The target is a CinA family protein from Actinomycetes.

Target sequence: MGRAAAGVVHRLTERRESIATVESLTGGLLAATIVQIAGASAVYRGGLVVYATELKERLAGVPARLLAERGPVDADVAVALAEGGRGRCGADWGLATTGVAGPEPQDGKPVGLVYVAVAGPDGTEVRELHLDGGRDQIRGAAVTEALRLLTEHAQRSDAAEAAVGSGGRGSHAVE

Starting minibinder: SLAEEVIEMFRSHGLEVEVVSIRTDEKTGILTLTLRVNGNILAIEIDPEINVVIGFRPDPDAQ

Computed backbone of the complex, before any changes:
Amino acid sequence: MGRAAAGVVHRLTERRESIATVESLTGGLLAATIVQIAGASAVYRGGLVVYATELKERLAGVPARLLAERGPVDADVAVALAEGGRGRCGADWGLATTGVAGPEPQDGKPVGLVYVAVAGPDGTEVRELHLDGGRDQIRGAAVTEALRLLTEHAQRSDAAEAAVGSGGRGSHAVE
Amino acid sequence: SLAEEVIEMFRSHGLEVEVVSIRTDEKTGILTLTLRVNGNILAIEIDPEINVVIGFRPDPDAQ
């Protein structure tokens, strides 16, 4: 967790960009893991914990019809959480977690099913995870994987930016 | 309590957590739990009526 968070704080500091978090199953652990890094106050805008399904709509702006149709543990919901956190907190990046930490399944979804999503200047990416272990292990792994997703997404954006002068393919900010 | 559960979760993942203050806004009832996490301030807002954490803020005085 700490090594992944240090990488994010360093990268966003260099980019002069900010991040917000939106957490369900991780309950604030993602935020705390970022904040513990020296210099994090320059990049961390704040976050939401939307454990209750109604808070996903109310605080993060997830469409009510999506929640009714798909439930809270869903790829499209995770995307909406990341985008909602980004917009509501006024950050350049939104990073979201939702899933089943256990010990019991939720709404027919198995323990260890987790979605992590990142919304950034160049778009939104979601990753479906099948994590092993107990509740604490699943929460910790979810935090680490969310931070890795952001780093990988940002690295791909950096590579695309470096290549843009020849092809004009940096038009990810499309209509 | 929810505050104790959050602190325990942080500690079980290797974070050093010290409680700096606990304050309740008398008008809204929102509890603000100010923690020091590995030396850095994190304020946690808890709505005790629905017993959930509703937000996290960095230290407003951090430079």

Every structure and binding outcome described here comes from computation, not experiment.

## Round 1: F56Y

The binder's Phe56, on strand 4, only grazes the target's Tyr44. Adding a hydroxyl with F56Y lowers predicted affinity. The tyrosine brushes target Tyr44, Gly46 and Gly47, but these faint contacts don't explain the loss.

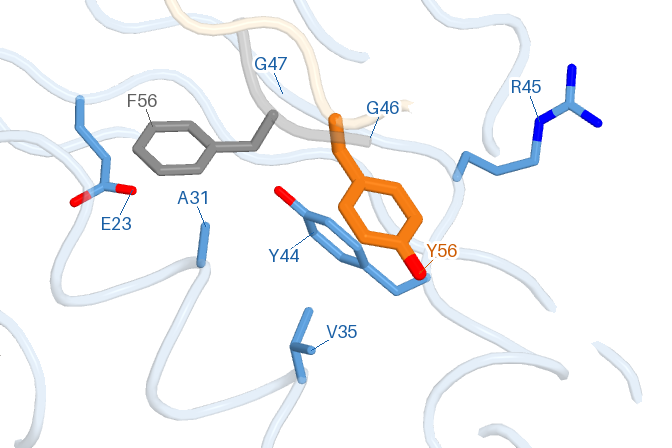
F56Y, with the old side chain in gray, the new one in orange, and target residues including Tyr44, Gly46 and Gly47 in blue. Each close-up shows one of several predicted models, with close polar atoms joined by dashes; a bond that most other predictions lack is treated as absent in the text.

## Round 2: P58L

Pro58 sits in a binder loop and has no stable contact with the target. With leucine there, predicted affinity is lower. Leu58 does reach target Val35, Ser41 and Tyr44, so losing proline's backbone rigidity may cost more than the added packing returns.

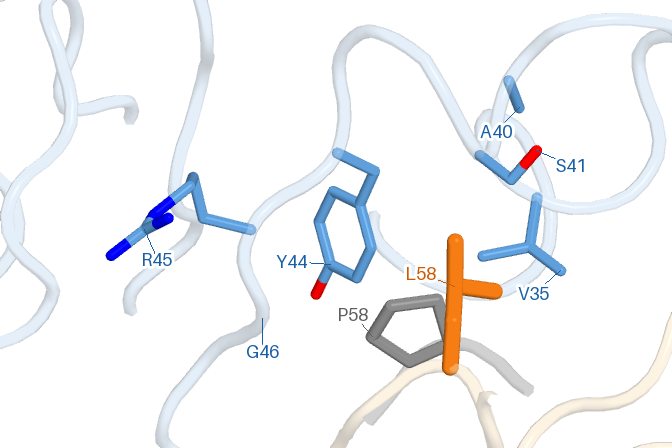
P58L near target Val35, Ser41 and Tyr44.

## Round 3: N40I

On binder strand 3, Asn40 hydrogen-bonds to the backbone of target Val35 and Gln36 and rests against Val35. Isoleucine gives far lower predicted affinity, and the complex can't be modelled reliably. A hydrocarbon side chain cannot make those hydrogen bonds, which is the likely problem.

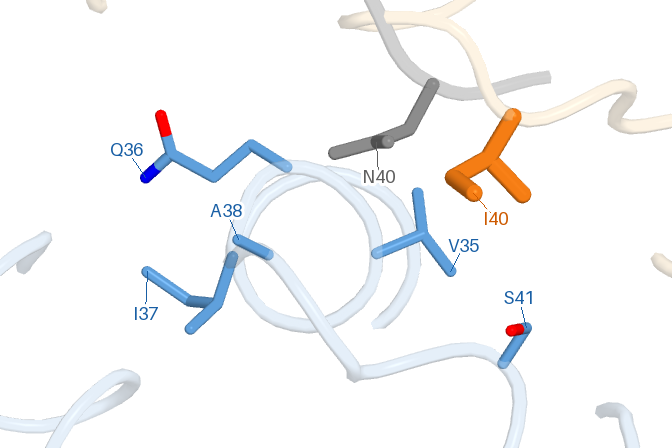
N40I beside target Val35 and Gln36.

## Round 4: N38L

The binder's loop residue Asn38 lies against target Gln36 and hydrogen-bonds to it. Predicted affinity is much lower with leucine, and no convincing binding mode emerges. The two side chains are similar in size, suggesting that the polar amide is what matters.

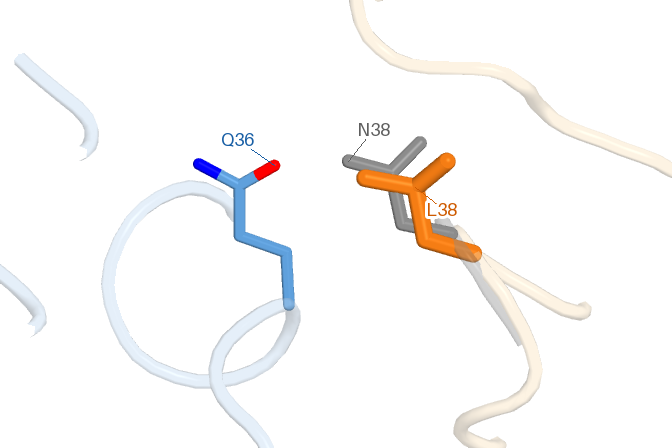
N38L next to target Gln36.

## Round 5: G55Q

Gly55, on binder strand 4, makes glancing contact with target Gly47. Substituting glutamine lowers predicted affinity. Gln55 finds no lasting partner; elsewhere, binder Val37 gains contact with target Gln36, while binder Met9 loses target Thr26. Accommodating a side chain here may nudge the binder out of position.

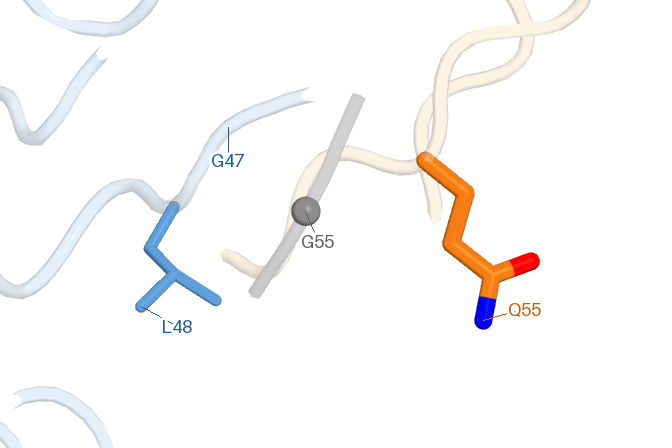
G55Q with target Gly47 and Leu48.

## Round 6: M9E

From binder helix 1, Met9 leans on target Thr26, Gly27, Leu29 and Arg139. Glutamate sends predicted affinity far lower and leaves the binder's placement uncertain. Although Arg139 offers a positive charge, burying a carboxylate against this target loop is probably too costly.

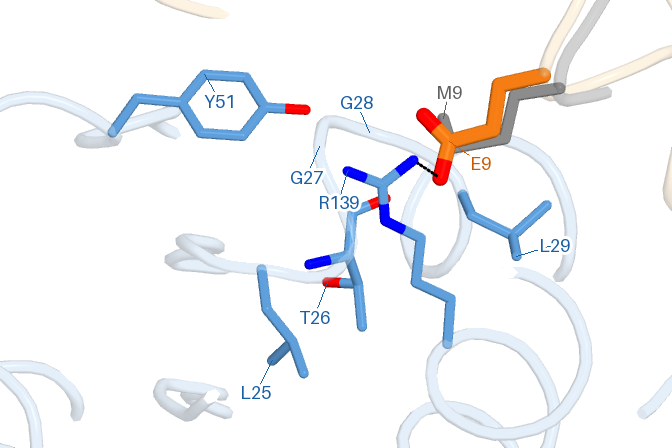
M9E among target Thr26, Gly27, Leu29 and Arg139.

## Round 7: V53W

Val53 on binder strand 4 meets the target's Val49. The tryptophan variant has lower predicted affinity. There is no dependable model of its contacts, but the large indole may not fit where two valines sat together.

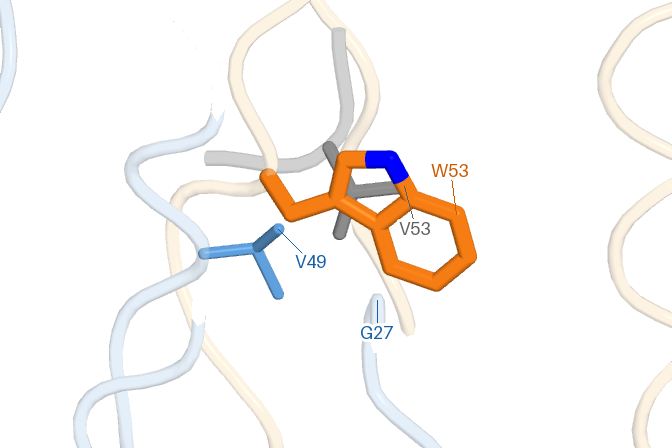
V53W near target Gly27 and Val49.

## Round 8: F56Q

This substitution trades the binder's Phe56, with its light touch on target Tyr44, for glutamine. Predicted affinity comes out far lower, with no trustworthy bound arrangement. Together with the tyrosine result, this hints that position 56 prefers a nonpolar side chain.

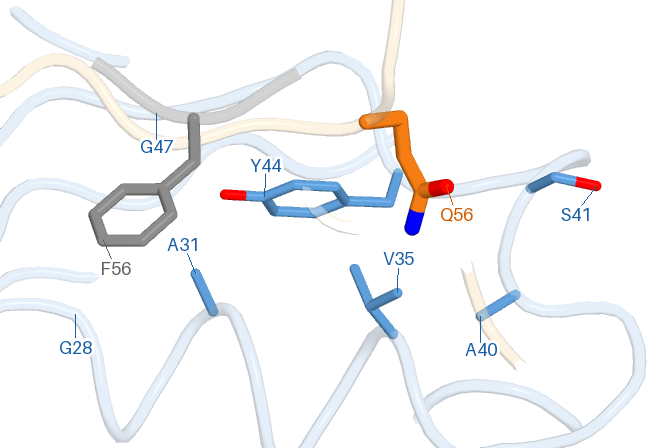
F56Q overlaid on the earlier design's pose, with target Ala31, Tyr44 and Gly47.

## Round 9: M9N

The starting design is still the current lead, and its Met9 contacts target Thr26, Gly27, Leu29 and Arg139. With asparagine in that spot, predicted affinity is higher. Asn9 exchanges the packing for a hydrogen bond to the backbone of Thr26. A short, neutral amide can plausibly satisfy this loop without the penalty of glutamate's charge. M9N is carried forward.

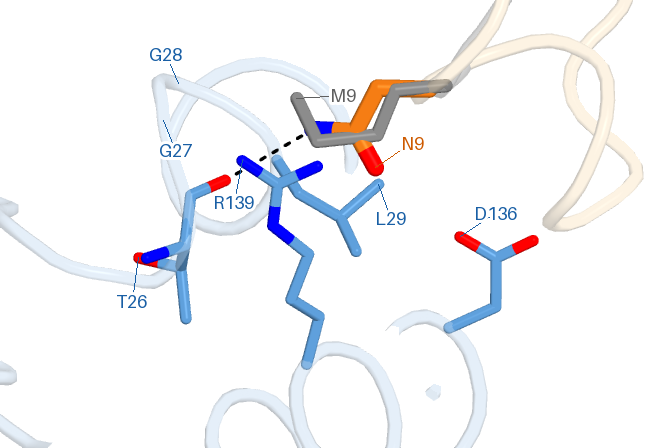
M9N beside target Thr26, Gly27 and Arg139.

## Round 10: S12E

Ser12, also on binder helix 1, hydrogen-bonds to target Asp136. Glutamate leaves predicted affinity lower than in the current lead. It puts a negative charge close to Asp136, so repulsion likely takes the place of a favorable bond.

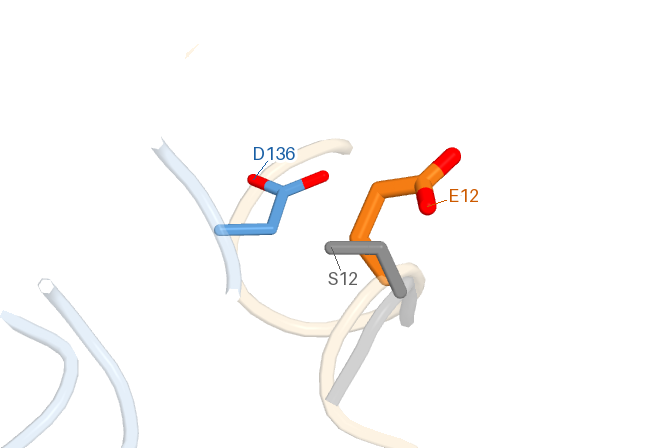
S12E next to target Asp136.

## Round 11: N40S

Serine replaces the binder's Asn40, which bonds to the backbone of target Val35 and Gln36. Predicted affinity is essentially unchanged. Ser40 loses the bond to Gln36 but keeps both the bond and the packing with Val35, so a small polar side chain seems sufficient. The current lead retains Asn40.

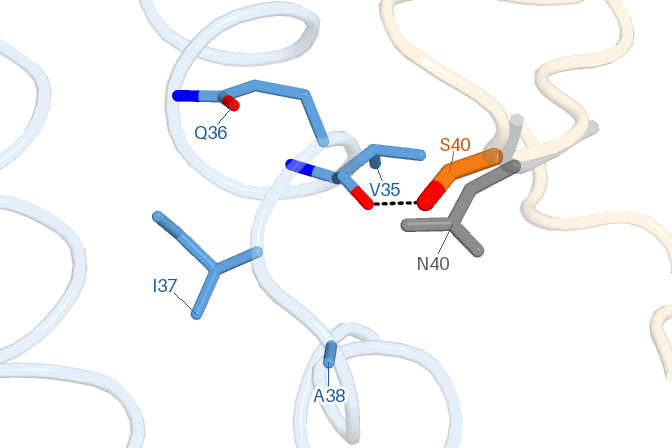
N40S with target Val35 and Gln36.

## Round 12: L42S

Leu42 on binder strand 3 nestles against Ala32 and Val35 on a target helix. Shrinking it to serine makes predicted affinity far lower, and the docking becomes unreliable. Serine is probably too short and too polar to cover this hydrophobic patch.

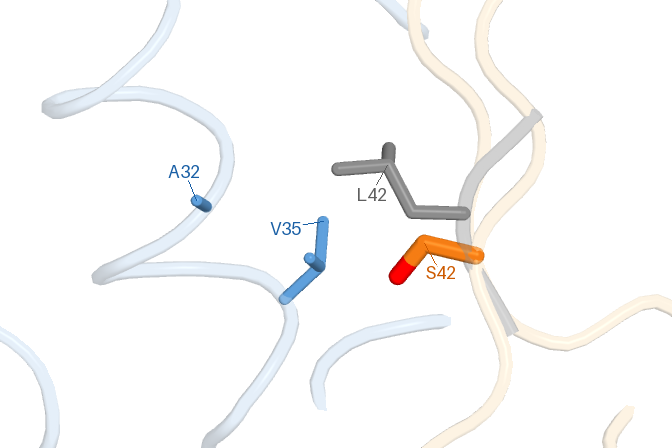
L42S near target Ala32 and Val35.

## Round 13: N40Y

The binder's Asn40, a hydrogen-bond partner for the target backbone at Val35 and Gln36, now becomes tyrosine. The result is much lower predicted affinity. Tyr40 lies against target Gln36 and Ala38 without either hydrogen bond, and binder Asn38 loses its packing with Gln36. Across all the substitutions here, the apparent requirement is a polar group on a short side chain; tyrosine's hydroxyl likely sits too far out.

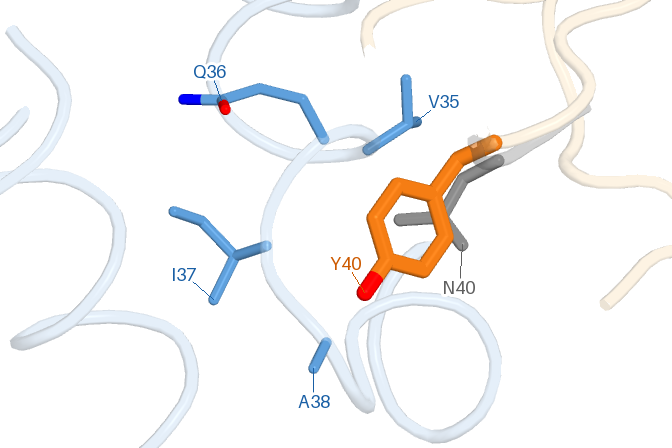
N40Y beside target Val35, Gln36 and Ala38.

## Round 14: F56V

In the current lead, which carries M9N, Phe56 is modelled against target Gly28, Ala31 and Val49, with a backbone-to-backbone hydrogen bond to Gly47. Swapping it for valine gives far higher predicted affinity.

Val56 keeps that bond and packs against Ala31 and Gly47. Binder Ile54 gains a backbone-to-backbone bond with target Val49, and binder Pro58 reaches target Arg45, although binder Val52 loses its packing with target Leu55. Valine is compact, nonpolar and well suited to β-strands, so it may let strand 4 pair more closely with the target's strand than phenylalanine, tyrosine or glutamine can. F56V joins M9N in the current lead.

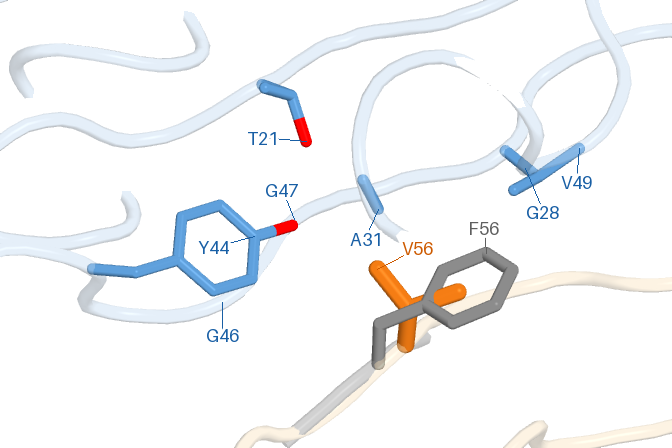
F56V among target Ala31, Gly47 and Val49.

## Round 15: L42M

Methionine takes the place of binder Leu42, which covers target Ala32 and Val35. Predicted affinity ends up lower. Met42 keeps both contacts and adds target Ala31, but binder Val56 loses its packing with target Gly47. The longer chain may crowd Val56, which also uses Ala31.

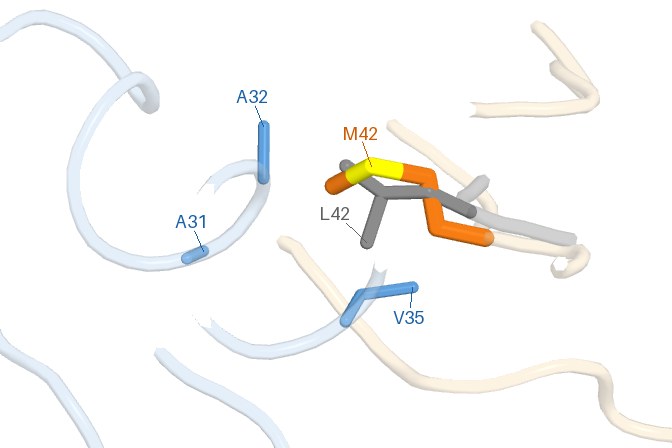
L42M with target Ala31, Ala32 and Val35.

## Round 16: V52M

Val52 on binder strand 4 just skims target Leu55. Changing it to methionine yields higher predicted affinity. Met52 settles against target Ala52, and binder Ile50 picks up contact with target Leu55. The longer, flexible side chain probably extends hydrophobic packing at this end of the strand. V52M is kept.

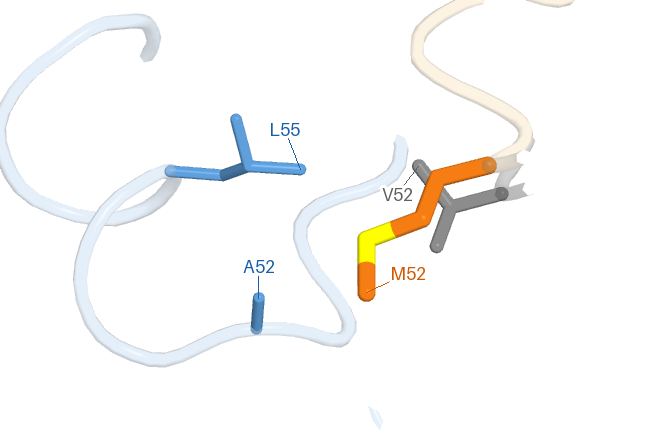
V52M near target Ala52 and Leu55.

## What this target wants

The best design is M9N+V52M+F56V, with a confidently modelled interface and far higher predicted affinity than the start.

Final sequence: SLAEEVIENFRSHGLEVEVVSIRTDEKTGILTLTLRVNGNILAIEIDPEINMVIGVRPDPDAQ

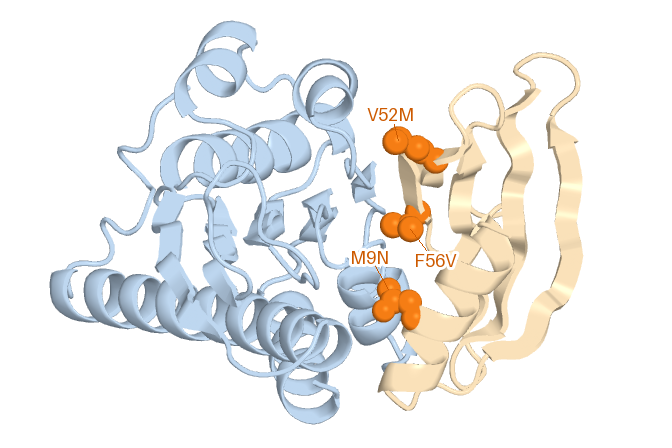
The final complex, with the target in pale blue, the binder in pale orange and the M9N+V52M+F56V side chains as orange spheres.

The predictions favor pairing binder strand 4 with the target's strand, through backbone hydrogen bonds from Ile54 to target Val49 and from Val56 to target Gly47. Along this binder strand, they prefer compact, nonpolar valines at 53 and 56, glycine at 55 and the longer methionine at 52. Binder Ile50 and Pro58 add packing at either end.

Against the target helix that includes Leu29, Ala32 and Val35, the binder presents hydrophobic Phe10, Leu15 and Leu42, along with His13. Of these, only position 42 is varied, and leucine is favored over both serine and methionine.

Short, neutral polar side chains supply the other main anchors. Binder Asn9 bonds to the target's Thr26 backbone and, in the final model, to Arg139. Binder Ser12 pairs with target Asp136, and binder Asn38 with target Gln36. At binder position 40, either asparagine or serine can reach the target's Val35 backbone.

The predictions disfavor negative charge at binder positions 9 and 12, hydrophobic or bulky replacements at 38 and 40, tryptophan at 53, glutamine at 55 and polar groups at 56. Extra packing alone is not enough: leucine at 58 and methionine at 42 both reach new target residues, yet both lower predicted affinity.